# Refining a nanobody against an EthD domain protein

The starting design was a 123-residue nanobody (VHH) directed at an EthD domain-containing protein from Hypocreales. All structures and binding effects described here were predicted from computer models, not measured.

Target sequence: MATVMVLYPKTTGGLSFDMRYYVSNHMPLVVKIWGPLGLESWEVLSFDNNPDPRYYACSIFKFADTAQAEQSLAVPEASTLFEDVPNFTNITPTVILGKVTGSWSKA

Starting nanobody, numbered sequentially along the chain: QVQLVESGGGLAKPGGSLRLSCVATGTPSGSYIEGWYRQAPGKDRELVAEIMNRDGTKYADSVKGRFTISRDDAKNAVYLQMSDLKSEDTAVYYCNIRLFHRGRFTVRSDIYWGQGTRVTVSS

The predicted pose of the binder on its target:
């Protein structure tokens, strides 16, 4: 299992983030491109009611393994996802990939 | 080399109007966000208005209904029409372009700023 986190850091001067577009328009595009490559789930986190000084929002993407996550991030078709960013935000995201070394799920 | 040149700042009276212009040269093809920011003395630079890559516009609450951002792609120019000016609008106004492009595993952006044009609103 591997997790990709996409973090939207707060910027000085002003931030613009269209959460409705991100969830309703961007995420289906992510599923279209990364779904065939091993994406198993996505979640979007908003911090509006519990502000974090460093981040405005975050998305979490789960993949079957690190190789599939790396492939998904690297494929040419991922350019479509990265080029969509200025359609919903002026924030440059930070992308972090992690290998899952432990987990628990309620059945 | 991306270069941004602002013009149109100056002195205005309350209730007056100014039109700021920003002409860009050297912009490569790609996805852009174009905008206007302002910085008053002792304050942080703040977003005034921006045009998203697909022509969506956003405005700071303090300028909604008074300021209009527009774009002329043929002239590679972005404008800020300012109307009903208030003393609180006194600031240095900066245009910017955010160019988004792909890194290996991420999105990268380059941010280009103009040198600024001063707007003073006083009686």
């Amino acid at each position: 299992m591997a997790t990709v986190m996409v973090l939207y850091p707060k910027t000085t001067g002003g931030l613009s983030f269209d959460m409705r577009y991100y969830v309703s328009n961007h995420m289906p595009l992510v599923v279209k491109i990364w779904g065939p490559l091993g994406l198993e789930s996505w979640e979007v986190l908003s911090f509006d009611n519990n502000p974090d000084p460093r981040y405005y929002a975050c998305s979490i993407f789960k993949f079957a393994d690190t190789a599939q996550a790396e492939q998904s991030l690297a494929v040419p078709e991922a350019s479509t996802l990265f080029e969509d960013v200025p359609n919903f935000t002026n924030i440059t995201p930070t992308v972090i990939l992690g290998k899952v070394t432990g987990s628990w799920s309620k059945a | 080399q991306v270069q941004l040149v602002e013009s149109g700042g100056g002195l205005a009276k309350p209730g007056g109007s100014l039109r700021l212009s920003c002409v860009a040269t050297g912009t490569p093809s790609g996805s852009y966000i174009e905008g206007w920011y302002r910085q008053a003395p002792g304050k942080d630079r703040e977003l005034v208005a921006e045009i998203m890559n697909r022509d969506g516009t956003k405005y700071a609450d303090s300028v909604k209904g008074r300021f209009t951002i527009s774009r002329d792609d043929a002239k590679n120019a972005v404008y800020l029409q300012m109307s009903d000016l208030k003393s609180e609008d006194t600031a240095v106004y900066y245009c910017n372009i955010r160019l988004f492009h792909r890194g290996r595993f991420t999105v990268r952006s380059d941010i280009y700023w103009g040198q600024g044009t001063r707007v003073t609103v006083s009686s």

The nanobody sat across a helix and an adjoining loop. Its CDR1 and CDR2 gathered around target P86, N87 and N90, while CDR3 reached over target F82 toward L73 and V95. Framework residues Y37 and L47 met a separate target loop at G13. Each design below added a nanobody mutation to the running best and was compared with it.

## 1. N53G

N53 in CDR2 rested on target P86 and hydrogen-bonded to target N87. Replacing it with glycine was expected to hurt badly. The model could no longer place the nanobody with confidence. Glycine removes the side chain and loosens the backbone, either of which could have unsettled this loop.

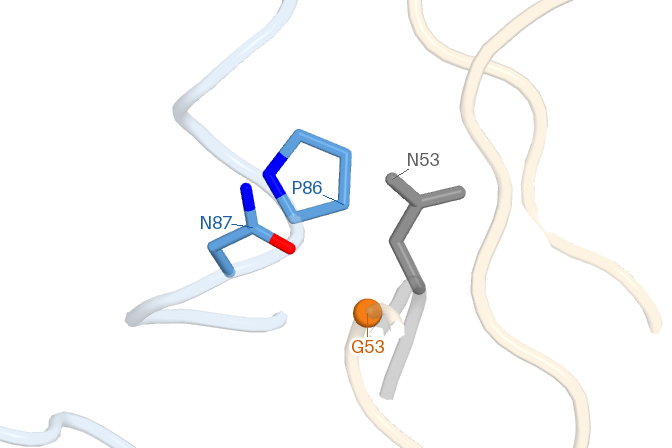
N53G beside target P86 and N87, with the old side chain in gray, the new residue in orange and target residues in blue. The close-ups each come from a single predicted structure, whose polar contacts are dashed; only those that persist from model to model count as bonds in the text.

## 2. R54T

The neighboring R54 lay against target N87. The calculation had no real preference between arginine and threonine, so the starting design stayed. T54 still touched N87. Nanobody N53 lost its contacts with P86 and N87, while S31 gained one with target E83 and M52 with N87, changes that may have canceled out.

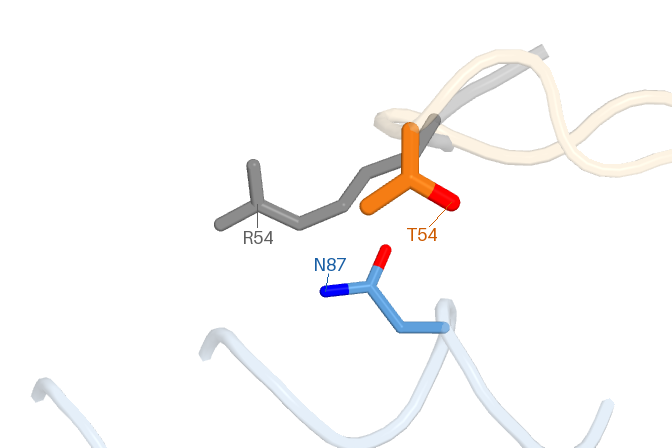
R54T next to target N87.

## 3. S31E

S31 in CDR1 touched target P86. With glutamate there, the nanobody was less likely to bind, by the model, and no reliable arrangement of the complex emerged. The longer, negatively charged side chain may have been a poor fit beside a helix that carries the acidic E83.

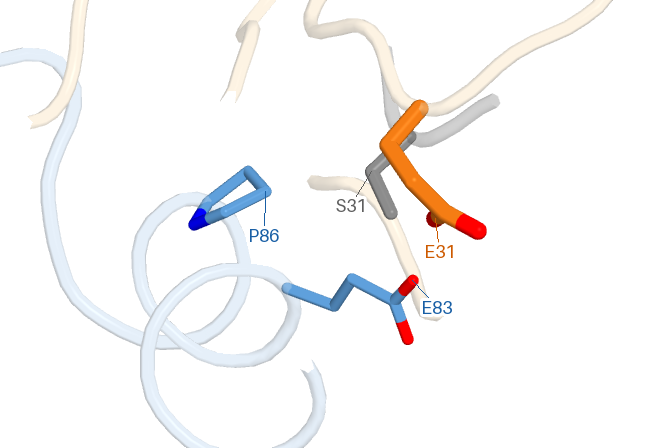
S31E with target E83 and P86.

## 4. S109R

S109 in CDR3 lay against target T92 and hydrogen-bonded to it. Arginine was strongly disfavored by the calculation, which left the binding pose uncertain. A long, charged side chain probably could not be accommodated where the small serine had been.

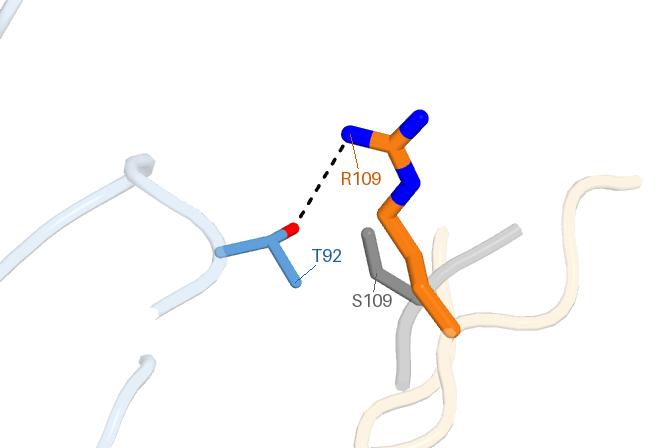
S109R near target T92.

## 5. K58A

K58 in CDR2 only grazed target S16. Shortening it to alanine was expected to enhance affinity greatly, and this design became the running best.

A58 settled against target L15, and the surrounding interface shifted. Nanobody M52 traded target F88 for S16 and N90, and S31 reached E83. The hydrogen bonds from nanobody L47 to target G13 and from E50 to S16 disappeared. A likely explanation is that the long, charged lysine had obstructed this loop, whereas a methyl group could sit comfortably against its hydrophobic leucine.

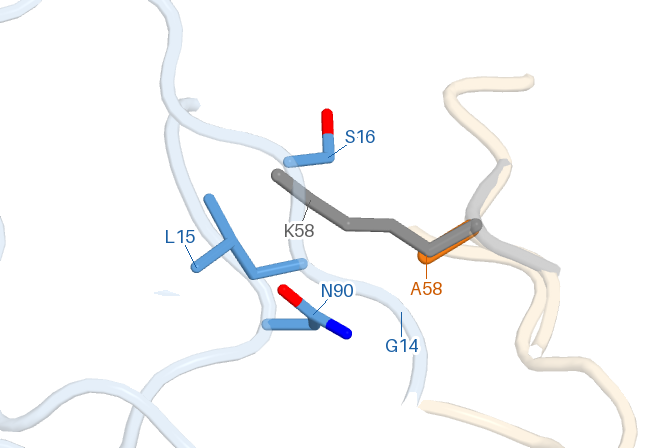
K58A with target G14, L15, S16 and N90, the old nanobody overlaid on the new pose.

## 6. I33F

I33 in CDR1 was in contact with target P86 and N90. The phenylalanine design was inferior by the score. F33 touched the same residues, so the contacts alone did not explain the decline. A broad, flat ring may have matched this spot less well than the compact, branched isoleucine.

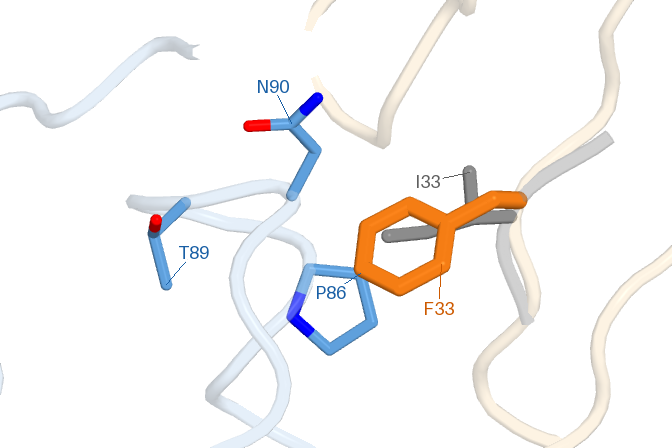
I33F among target P86, T89 and N90.

## 7. V107L

V107 in CDR3 sat against target F82 and P93. Leucine was expected neither to help nor to hurt, and it was not kept. It preserved both contacts, although nanobody S109 lost its hydrogen bond to target T92. This hydrophobic patch seemed to have room for a slightly larger aliphatic side chain without rewarding it.

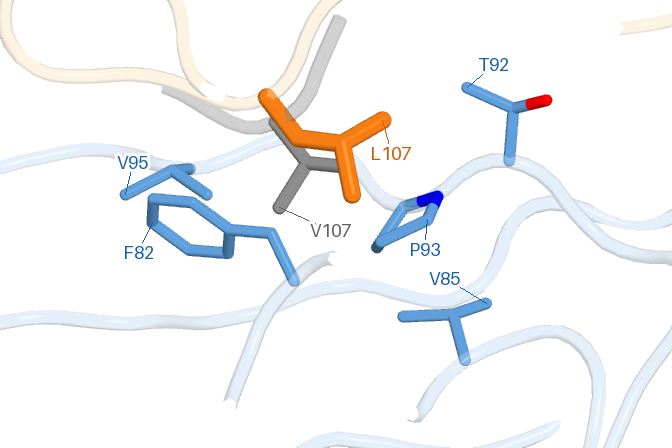
V107L with target F82, T92, P93 and V95.

## 8. F105Y

F105 in CDR3 leaned on E70 and L73 in a target helix. Changing it to tyrosine left the score essentially level, and phenylalanine stayed. Y105 met the same residues, which suggested that the shared aromatic ring made the contact and the hydroxyl added little.

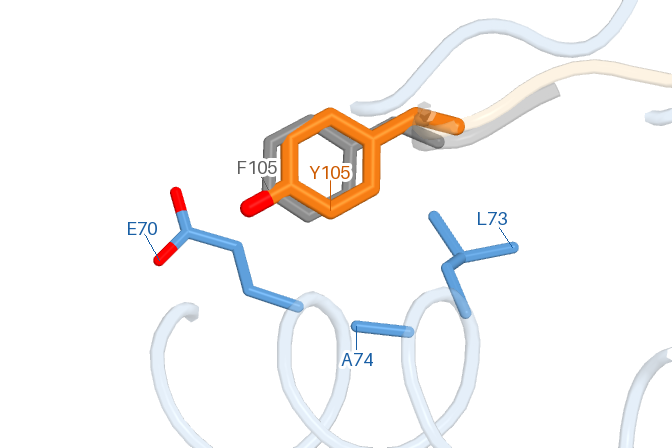
F105Y against target E70, L73 and A74.

## 9. M52T

M52 in CDR2 touched target S16, T89 and N90. Threonine was favored by the calculation and joined A58 in the running best.

T52 kept T89 and N90 but no longer reached S16. Nanobody S31 also let go of target E83, and S109 lost its hydrogen bond to T92, so added contacts did not account for the gain. A short, partly polar side chain may have suited this polar loop better than a long, flexible methionine.

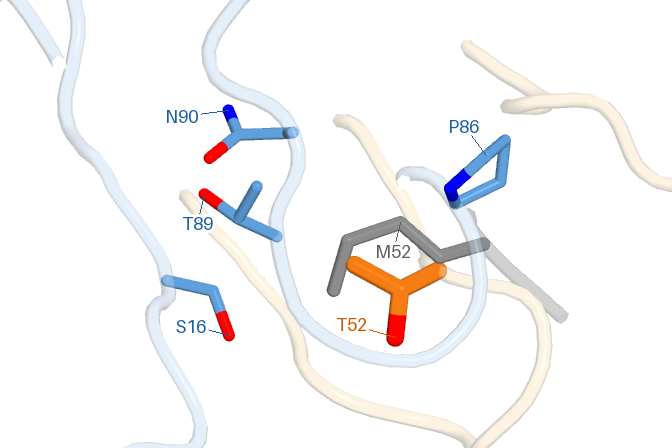
M52T with target S16, P86, T89 and N90.

## 10. F105Y

Tyrosine was tried again, now alongside A58 and T52, with F105 still resting on target E70 and L73. The nanobody was about as likely to bind as before, by the model, and the mutation was not adopted. Y105 again reproduced the phenylalanine's contacts, so the two rings appeared interchangeable in both backgrounds.

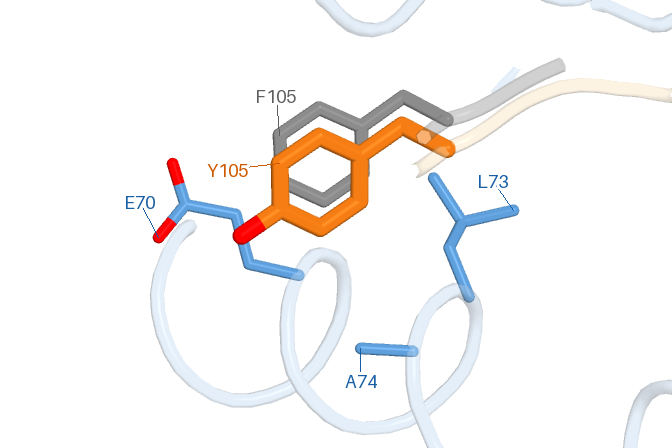
F105Y in the design carrying T52, with target E70, L73 and A74.

## 11. I33N

This design put asparagine in place of I33, which spanned target P86 and N90. It was expected to reduce affinity sharply.

N33 kept P86 and formed a hydrogen bond to the backbone of target T89, but it lost N90. Nanobody T52 also lost N90, and R98 gave up its hydrogen bonds to the N90 backbone and T92. New contacts elsewhere, including nanobody L47 with target G14, did not compensate. Isoleucine's shape probably helped seat its neighbors on this loop in a way that the polar amide could not.

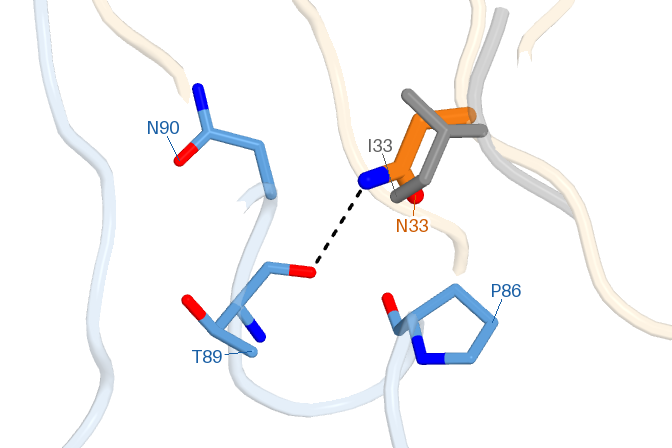
N33 compared with isoleucine in the I33N design, beside target P86, T89 and N90.

## 12. G56P

G56 in CDR2 made only glancing contact with target S16. The proline design was far inferior by the score. P56 had no consistent partner on the target, although nanobody L47 gained a contact with target G14. Glycine can adopt backbone angles that proline cannot, so the mutation may have distorted the CDR2 turn.

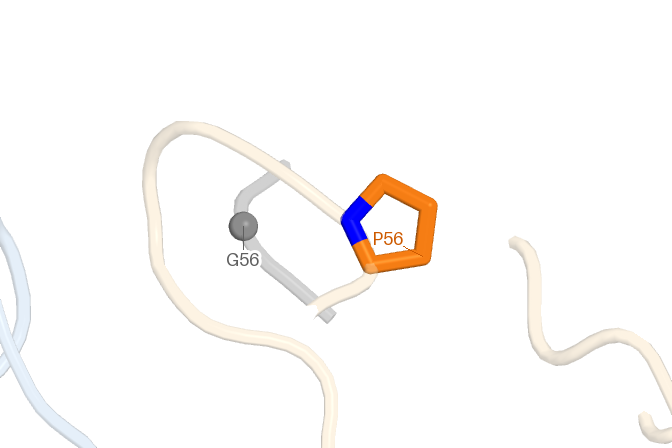
G56P with the old nanobody overlaid on the new pose and no target residue near enough to show.

## 13. N53I

In the running best, N53 touched target P86 and N87, with a backbone-to-backbone hydrogen bond to P86 and another hydrogen bond to N87. Isoleucine was expected to leave affinity about unchanged, and asparagine was retained.

I53 lost the bond to N87 but kept the backbone bond and still lay against both residues. Together with N53G, this suggested that having a side chain to fill the space or steady the loop mattered more than the amide itself.

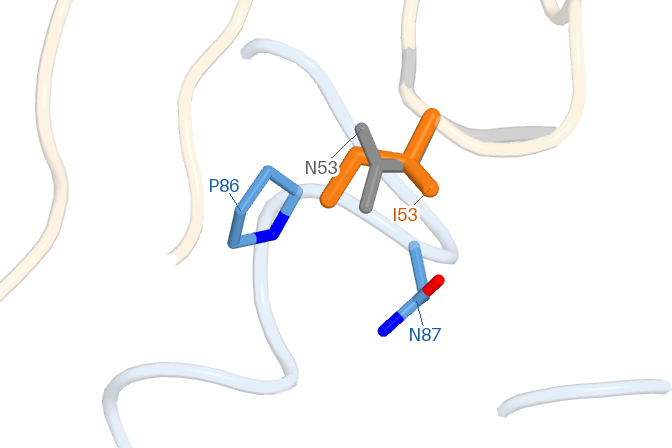
N53I against target P86 and N87.

## 14. I33P

Here proline replaced the I33 side chain that lay on target P86 and N90. The nanobody was much less likely to bind, by the model.

P33 made no lasting contact with the target. Nanobody S31 lost P86, T52 lost N90, and N53 lost its hydrogen bond to N87. Instead, nanobody E34 met N90, and E50 bonded to the backbone of target L15 and S16. Proline's short reach and constrained backbone probably forced a poorer seating.

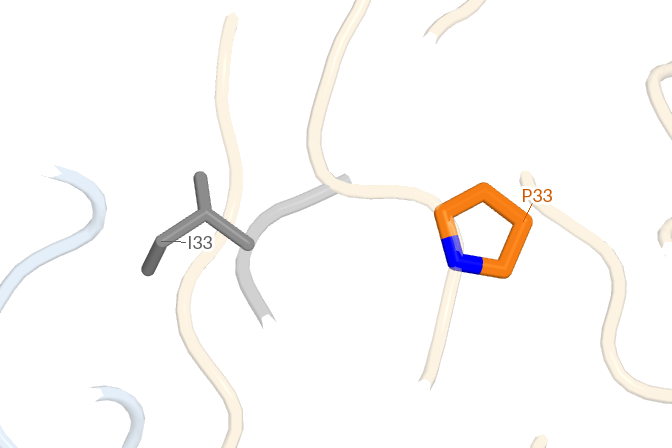
I33P with the old nanobody superimposed on the new pose and no target residue within drawing distance.

## 15. I33M

Methionine was also tried in place of I33, over target P86 and N90. The calculation disfavored it heavily. Yet M33 kept both contacts and added target T89, while nanobody R102 gained contact with target S79. The contacts gave no reason for the loss. As with phenylalanine, hydrophobicity alone was apparently insufficient, and isoleucine's stiffer, branched shape may have been what counted.

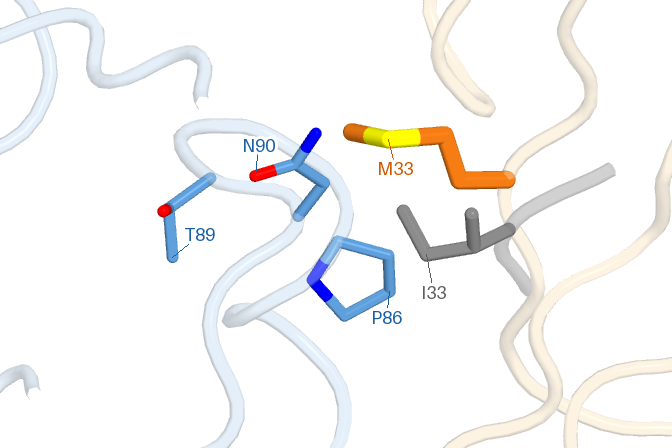
I33M with target P86, T89 and N90.

## 16. R102W

R102 in CDR3 lay along target A78 and F82 and hydrogen-bonded to S79 and the backbone of A74. Tryptophan was expected to help, and it was carried into the running best.

W102 touched target L73, A78, S79, F82 and V95, and it replaced the arginine's hydrogen bonds with one to the L73 backbone. This site is largely hydrophobic. The indole ring probably covered it better than a charged arginine while still offering a hydrogen-bond donor.

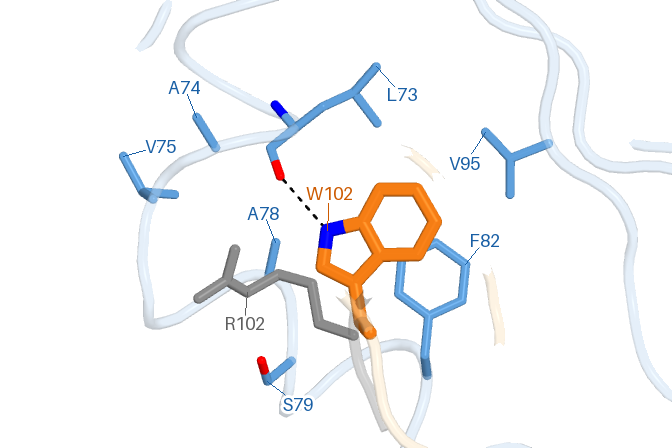
R102W among target L73, A74, A78, S79, F82 and V95.

## 17. V107Q

V107 now touched target F82, T92 and P93. Glutamine was expected to reduce affinity. Q107 retained only F82, and nanobody S31 exchanged its hydrogen bond to target N87 for contact with E83, including a bond to its backbone. Since leucine had been tolerated, the polar amide was a likelier cause than size alone.

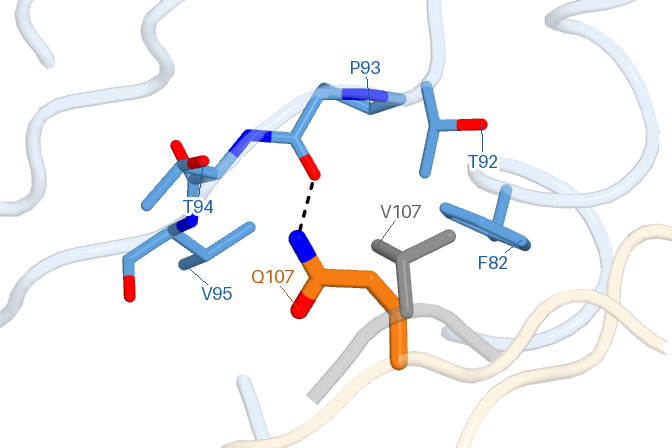
V107Q with target F82, T92, P93 and V95.

## 18. S31A

S31 rested on target P86 and hydrogen-bonded to target N87. Removing its hydroxyl with an alanine mutation was expected to hurt severely.

A31 no longer engaged the target consistently. Nanobody I33 lost P86 and N90, with Y32 and E34 moving in on that region, and L47 lost target G13. The small, polar serine may have held CDR1 in register, a role that neither alanine nor the bulkier glutamate filled.

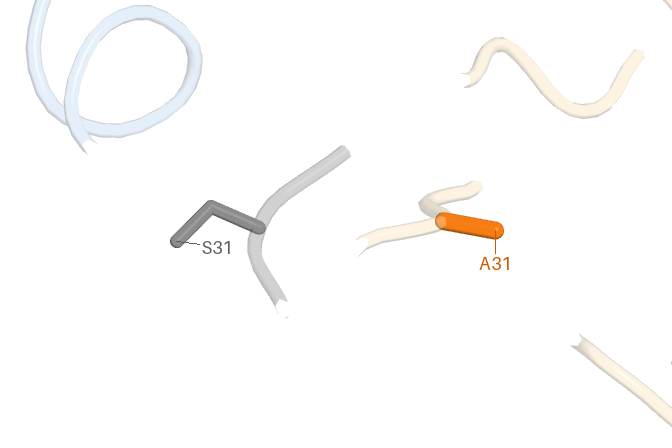
S31A with the old nanobody laid over the new pose and no target residue close enough to appear.

## The resulting design and what the target favors

The best design overall was M52T/K58A/R102W. It was far superior to the starting design by the score, and its interface was predicted with confidence.

Final nanobody: QVQLVESGGGLAKPGGSLRLSCVATGTPSGSYIEGWYRQAPGKDRELVAEITNRDGTAYADSVKGRFTISRDDAKNAVYLQMSDLKSEDTAVYYCNIRLFHWGRFTVRSDIYWGQGTRVTVSS

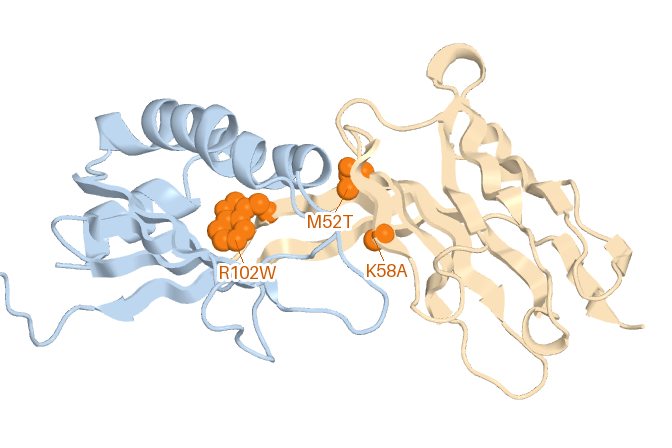
The whole final complex, with the target in pale blue, the nanobody in pale orange and the mutated side chains as orange spheres.

Around target P86, N87 and N90, the predictions favored a precise fit: serine at nanobody position 31, isoleucine at 33 and a short threonine at 52. Position 53 accepted asparagine or isoleucine, and 54 accepted arginine or threonine. Beside target G14 and L15, a small alanine at 58 gave the largest predicted gain. Nanobody E50, R98 and F100 also engaged the target around N90, T92 and P86, but they were never varied.

On the surface formed by target L73, F82, P93 and V95, the predictions favored hydrophobic side chains from CDR3: tryptophan at 102, phenylalanine or tyrosine at 105, and valine or leucine at 107.

The models argued against long, charged side chains at nanobody positions 31, 58 and 109, alanine at 31, glycine at 53, proline at 56 and glutamine at 107. They also disfavored every replacement tried for I33, even those that kept or added contacts.